User: What is the target, and where does the binder sit on it?

Target sequence: MSTVQTFDRNMIKNYLDSKQSWKYLQDQNGNFVVEFARDEDTGCELSLWMTVEGENKSIYAVRVYSDKRISKKDWGRAMKLCNEWNAHKRWGKAFLHINNPDTDTTAQILVEEEIDLETGIHQELLNDFTNTVFVSANNFWTEAHQKGGF

Starting nanobody (VHH) sequence: EVQLVESGGGVVQPGRSLRLSCAASGFSISLYSMHWVRQAPGKGLEWIGNIFFSGGRDYNPSLKSLVTISRDDSTNTLYLQMNSLRAEDTAIYYCARRELKPGGSSPEDLDSWGKGTLVTVSS

Computed backbone of the complex, before any changes:
């Protein structure tokens, strides 16, 4: 039976270990990553990043990146797609990230969620939160690919 | 020091098969996404495919039926199997490692490259 625990990287590791077919890495900053090969429905490779953030190390951030690079001519269309997604979907904040709009010729779309876990969390809820972001990202890219022309 | 050393190139006849090797040192290939890229004379770089640290593979659609990427974690070696070689497959073949960072999942984020091995397909 799951109980409220202090959030830490071990809880993320527990989630990842429960995914028997997933191999993951932990980078030099302690962030976890899982990479997924190109899928026909999404049309892209995805990477799932799980990080511990904030001065108190209490913020859990789940971010999904893709290998898709959005050409500048399509930035307006991409931003519109992200806005419609956010307006109509409960989970998975999607946005077009542009480092320098004056000089960059490509950008990428991120799908993410963050939650402040200063007061702890059940392991099962952390697992569900993480799964929800990953599924939402897959649904976002499936729609973008199959309907949005990305 | 991170090093990637390709081998197995040379002159081969059209229609033959060839297996290239990439010996890695200074890191474990099982912890990175490893890539094959080629450059034909006078052409730009062409991505062939990759194998993820998880073991999954992805290929350039135009080459998918002709190539297979594999690795041997115990020898820290990446392989490229090429079949039914054509004159247009003449190129320098490079192996490369993709940087492990947020947002760095594109082939453009390759941070370590070998010196390449030349494959010449000629009768």
């Amino acid at each position: 039976m799951s109980t409220v625990q202090t959030f830490d990287r071990n809880m993320i590791k527990n989630y990842l270990d429960s995914k028997q077919s997933w191999k993951y890495l932990q980078d030099q900053n302690g962030n976890f990553v899982v990479e997924f090969a190109r899928d026909e429905d999404t049309g892209c490779e995805l990477s799932l990043w799980m990080t511990v953030e904030g001065e108190n190390k209490s913020i859990y951030a789940v971010r999904v990146y893709s290998d898709k690079r959005i050409s500048k001519k399509d930035w307006g269309r991409a931003m519109k797609l992200c806005n419609e997604w956010n307006a109509h979907k409960r989970w998975g904040k999607a946005f077009l990230h542009i480092n320098n709009p004056d000089t960059d010729t490509t950008a990428q779309i991120l799908v993410e969620e963050e939650i402040d876990l200063e007061t702890g969390i059940h392991q099962e809820l952390l697992n569900d939160f993480t799964n929800t972001v990953f599924v939402s990202a897959n649904n976002f890219w499936t729609e973008a690919h199959q309907k949005g022309g990305f | 020091e991170v090093q990637l050393v390709e081998s197995g190139g040379g002159v081969v006849q059209p229609g033959r098969s060839l297996r290239l090797s990439c010996a890695a040192s200074g890191f474990s290939i099982s912890l990175y996404s490893m890539h094959w890229v080629r450059q034909a004379p006078g052409k730009g770089l062409e991505w062939i495919g990759n194998i993820f640290f998880s073991g999954g593979r992805d290929y350039n659609p135009s080459l998918k039926s002709l190539v297979t990427i594999s690795r041997d974690d115990s020898t820290n070696t990446l392989y490229l199997q090429m079949n039914s070689l054509r004159a247009e497959d003449t190129a320098i073949y490079y192996c490369a490692r993709r940087e492990l960072k947020p947002g760095g999942s594109s082939p453009e984020d390759l941070d370590s490259w070998g010196k390449g091995t030349l494959v010449t397909v000629s009768s």

Reply: The target is a bacterial YbjN domain-containing protein. The site spans strands and adjoining loops, with hydrophobic and aromatic residues such as L25, W49 and Y65 alongside charged ones such as E35, E45 and R69. Every structure and effect described here is a computed prediction, not a measurement. Numbering runs sequentially along each chain and follows no antibody scheme.

User: Rate the replacement L31->R in CDR1: helps, hurts, or neutral?

Reply: It helps predicted binding greatly. The binder's leucine rests against target L25. Arginine keeps that contact and adds a hydrogen bond to the backbone of target Q26, although binder L100 loses touch with L25. Arginine's long carbon stem probably stands in for leucine while its polar tip supplies an extra anchor. This mutant becomes the current lead.

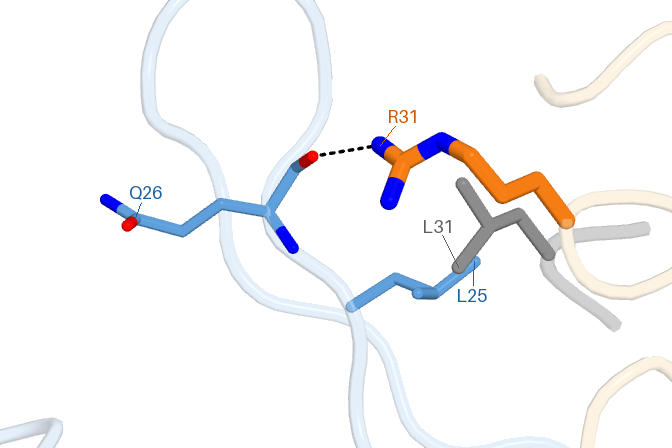
L31->R beside target L25 and Q26, with the old side chain in gray, the new one in orange and target residues in blue. Only one of the repeated predictions is pictured each time, with dashes for its possible hydrogen bonds; the discussion ignores those that don't recur across predictions.

User: Summarise the binding consequence of R98->N in CDR3.

Reply: Reduced binding is predicted. Binder R98 forms salt bridges with target E35 and E45, whereas asparagine makes no lasting contact with the target. Shorter and uncharged, it seems to lack both the reach and the attraction these carboxylates call for. The current lead keeps R98.

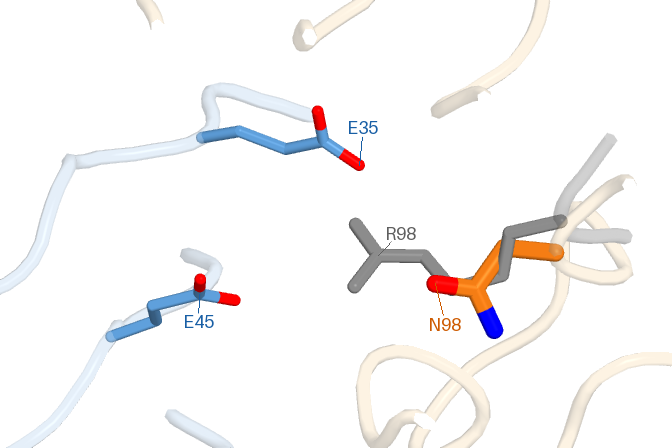
R98->N with target E35 and E45.

User: Does E108->P in CDR3 push affinity up or down?

Reply: Down, and sharply, in the prediction. In the current lead, binder E108 lies against target R69 and forms a salt bridge with it. The mutant cannot be placed reliably on the target, so its contacts are unknown. Proline removes the charge and restricts the backbone, and either could be responsible. E108 stays.

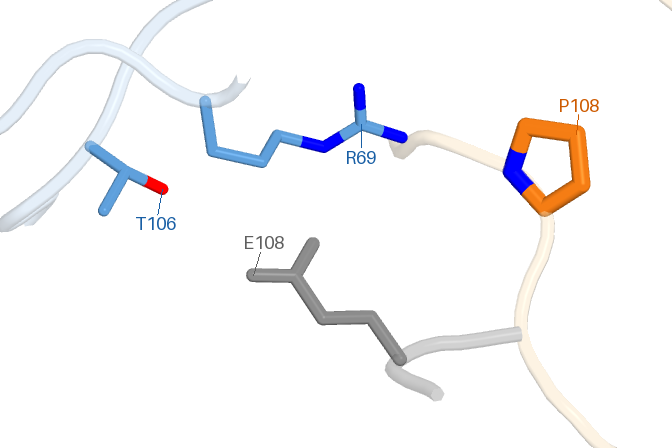
E108->P laid onto the earlier design's pose, with target R69 and T106.

User: Explain briefly how F53->H in CDR2 changes binding.

Reply: It severely erodes predicted binding. Binder F53 nestles against target Y24, L25, V33 and E35. Histidine retains the others but loses V33, while binder L100 regains contact with target L25. A smaller, more polar ring is probably a poor match for this largely hydrophobic patch, and F53 is retained.

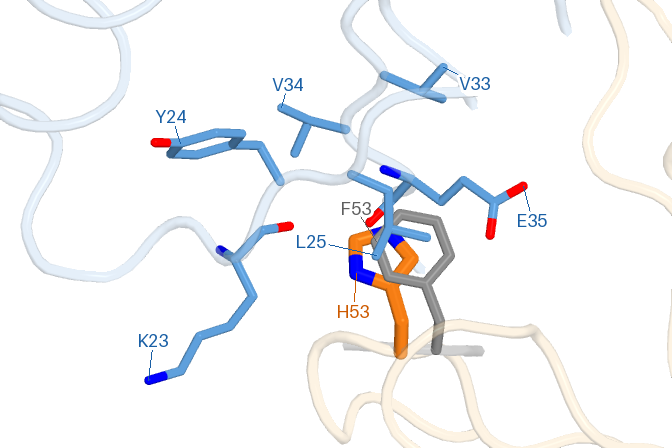
F53->H among target K23, Y24, L25, V33, V34 and E35.

User: Is S105->M in CDR3 helpful, harmful or neutral?

Reply: Helpful, by the prediction. Binder S105 touches target D67 and hydrogen-bonds to R69. Methionine gives up that bond but stretches across target E45, L46, S47, Y65, S66 and D67. The broad surface covered by this flexible, nonpolar chain appears to outweigh the lost bond. The mutant becomes the current lead, carrying R31 and M105.

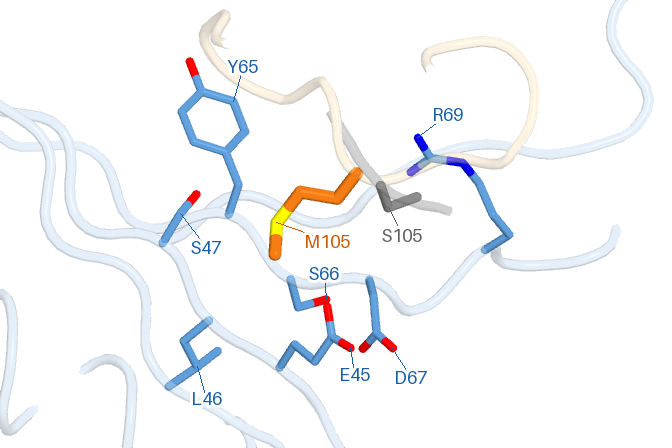
S105->M with target E45, L46, S47, Y65, S66, D67 and R69.

User: What is the binding consequence of N50->D in CDR2?

Reply: Predicted binding is essentially unaltered. Binder N50 only grazes target E45, and aspartate puts a negative charge near that glutamate. Like charges repel, but no clear penalty appears, perhaps because the position is marginal to the interface. The current lead keeps N50.

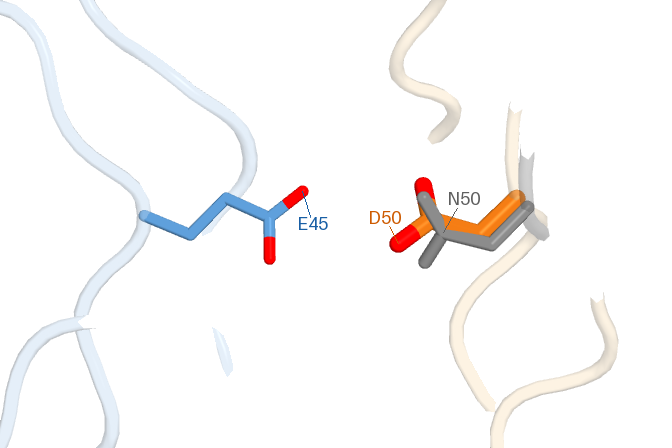
N50->D beside target E45.

User: Which way does M105->Y move affinity?

Reply: Predicted affinity goes down. Tyrosine preserves most of the binder methionine's contacts and hydrogen-bonds to both the backbone and side chain of target S47, but it no longer touches L46. A rigid ring may follow this surface less closely than a flexible chain. As with serine here, hydrogen bonding does not seem to make up for methionine's fit, so M105 stays.

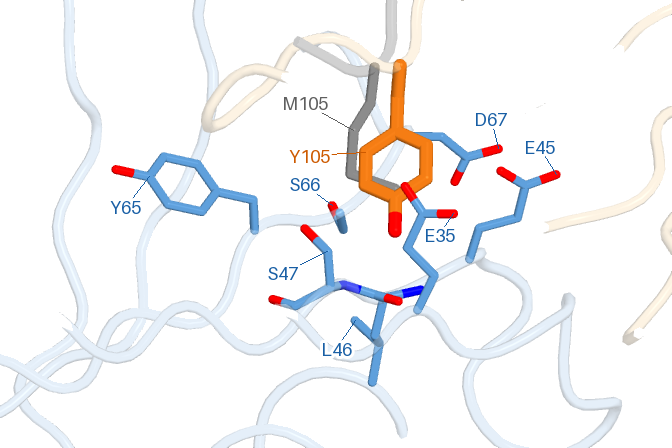
M105->Y with target E35, E45, L46, S47, Y65, S66 and D67.

User: How does P102->L in CDR3 change binding?

Reply: It weakens modelled binding. Proline and leucine both lean on target W49 and Y65. Elsewhere, binder R71 is no longer close to the like-charged target K23, which should if anything help. The contacts therefore do not explain the loss, though proline may hold the loop in a useful shape. P102 is kept.

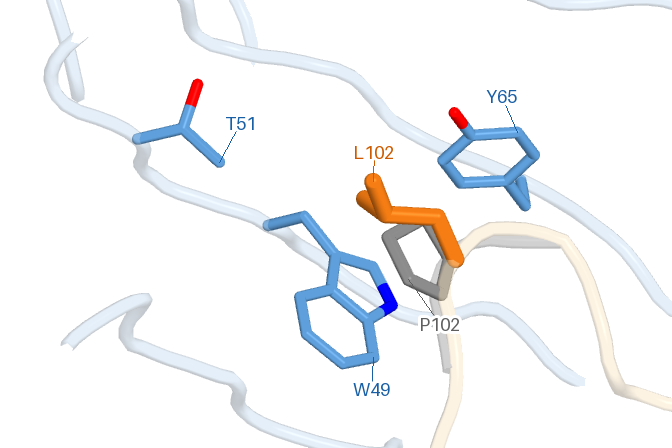
P102->L near target W49, T51 and Y65.

User: How does F52->L in CDR2 rate?

Reply: It helps computed binding. Leucine touches the same target residues as phenylalanine: E35, F36, A37 and E45. Meanwhile, binder D58 is no longer close to the negative charge of target E45. The smaller hydrophobic side chain may let the loop settle with less repulsion. This mutant becomes the current lead, adding L52 to R31 and M105.

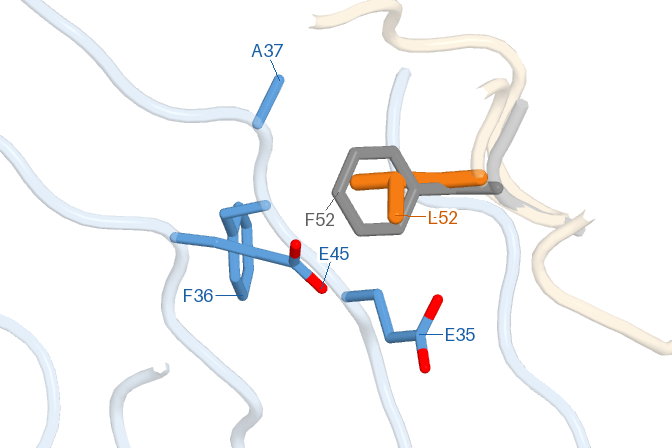
F52->L with target E35, F36, A37 and E45.

User: Sum up what L52->N means for binding.

Reply: Reduced binding is expected. Asparagine still touches target E35 and makes a hydrogen bond to E45, but leucine's contacts with F36 and A37 are gone. Binder D58 also ends up near the acidic target residues E45 and D67. Since the side chains are similar in size, nonpolar character is probably what matters. L52 remains.

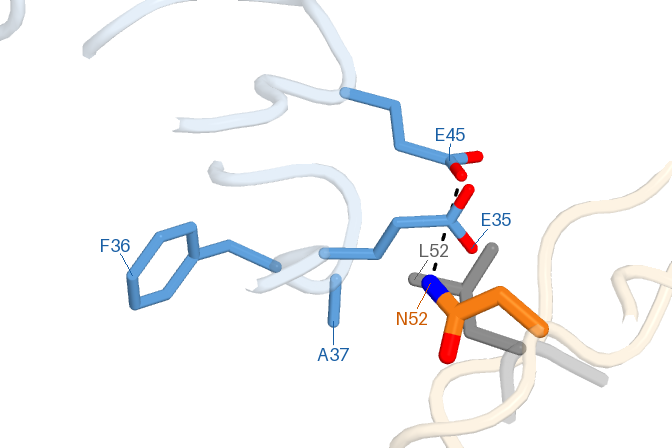
L52->N with target E35, F36, A37 and E45.

User: Does R98->H raise or lower affinity?

Reply: It lowers predicted affinity. The salt bridges to target E35 and E45 disappear, and histidine finds no stable partner on the target. Binder S33 gains a hydrogen bond to target E35, and binder D109 a salt bridge to target R69. However, binder L52 and L100 lose touch with target E45 and V33 respectively, and binder D58 nears E45. As with asparagine, the likely problem is losing a long, positive side chain. R98 stays.

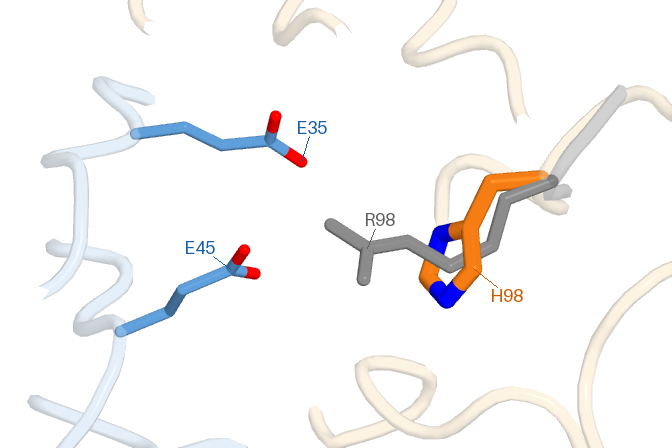
R98->H with target E35 and E45.

User: Explain what F53->L does to binding.

Reply: It erodes predicted binding badly. In the current lead, binder F53 contacts target Y24, L25, V33, V34 and E35, and its backbone hydrogen-bonds to K23. Leucine keeps only L25 and E35, and binder S54 loses its hydrogen bond to the E35 backbone. Together with the histidine mutant, this suggests that neither hydrophobicity nor a small ring is enough. F53 is kept.

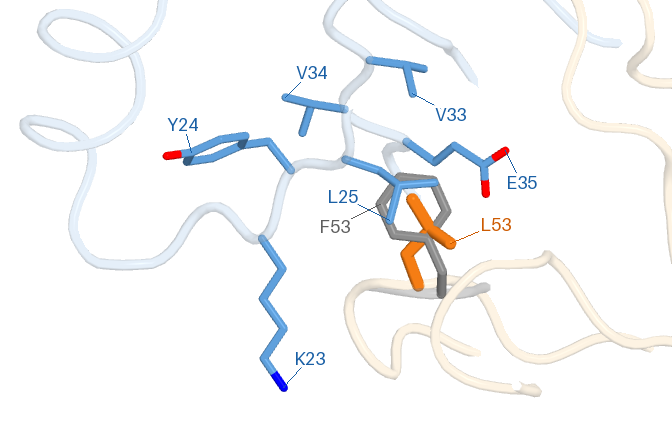
F53->L among target K23, Y24, L25, V33, V34 and E35.

User: Does G56->R in CDR2 help, hurt or make no difference?

Reply: It is about neutral in the prediction. Binder G56 just brushes target A37, while arginine rests against it without forming a salt bridge. Binder S54 loses its hydrogen bond to the backbone of target E35, so the gain and loss may cancel. The current lead keeps glycine.

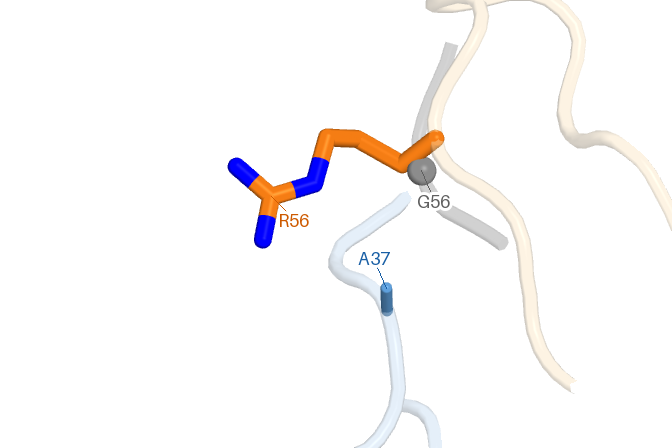
G56->R beside target A37.

User: Summarise the effect of G103->A in CDR3.

Reply: Modelled binding is reduced. The backbone of binder G103 hydrogen-bonds to target Q108. Alanine keeps that bond, adds a backbone bond to target R69 and touches Y65, while binder L100 reaches target D27. These gains do not explain the drop. Binder D58 now lies near the like-charged target D67, which may contribute, or the loop may need glycine's backbone freedom. G103 stays.

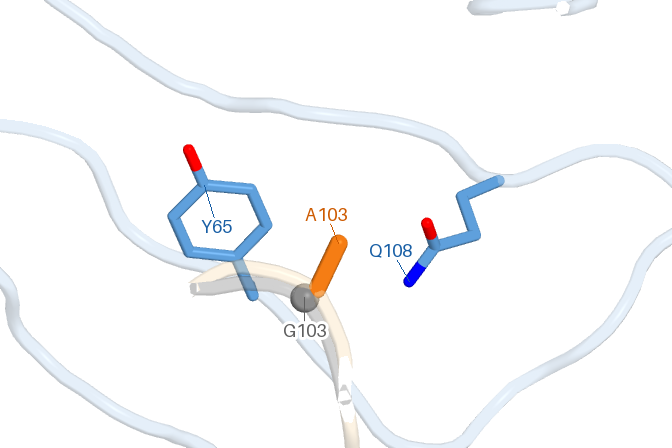
G103->A with target Y65 and Q108.

User: Does affinity go up or down with K101->H in CDR3?

Reply: Down, according to the prediction. Both lysine and histidine make only glancing contact with target W49, so the contacts offer no explanation. An effect on the binder's loop shape or overall charge is possible. The current lead keeps K101.

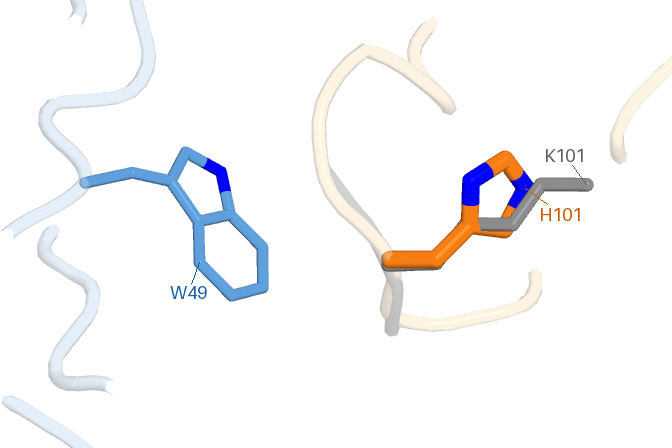
K101->H beside target W49.

User: Which design ranks best overall?

Reply: The mutant combining L31->R, F52->L and S105->M. It is predicted to bind far better than the starting design, and its interface is modelled with confidence.

Its sequence: EVQLVESGGGVVQPGRSLRLSCAASGFSISRYSMHWVRQAPGKGLEWIGNILFSGGRDYNPSLKSLVTISRDDSTNTLYLQMNSLRAEDTAIYYCARRELKPGGMSPEDLDSWGKGTLVTVSS

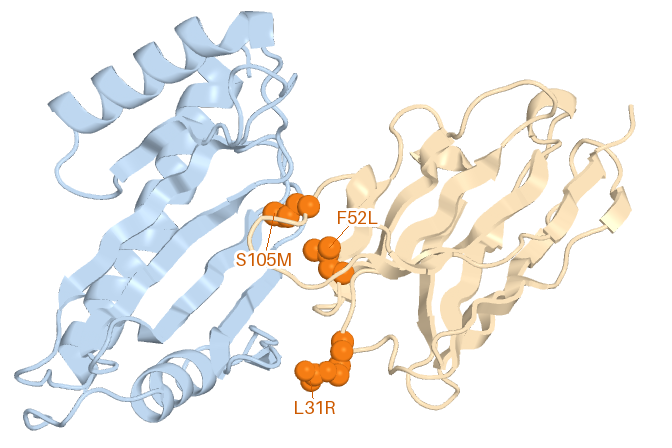
The whole final complex, with the target in pale blue, the binder in pale orange and the side chains that differ from the start as orange spheres.

User: What does this target want from a binder?

Reply: The predictions favor an interface carried mainly by CDR2 and CDR3, supported by an arginine at binder position 31 that reaches target L25 and the Q26 backbone. In CDR2, they favor a compact hydrophobic residue at 52 against target F36 and A37, and phenylalanine at 53 over target Y24, L25 and V33. In CDR3, they favor arginine at 98 facing target E35 and E45, and flexible methionine at 105 across target L46 and Y65. Binder K101, P102, G103 and E108 are also best retained, though the reasons are less certain.

They disfavor smaller side chains at 53 and proline at 108 most strongly, followed by changes such as losing the long positive side chain at 98, asparagine at 52 or tyrosine at 105. The replacements tried at 50 and 56 make little difference. Avoid trading a close nonpolar fit for hydrogen bonds: at both 52 and 105, that exchange lowers predicted binding.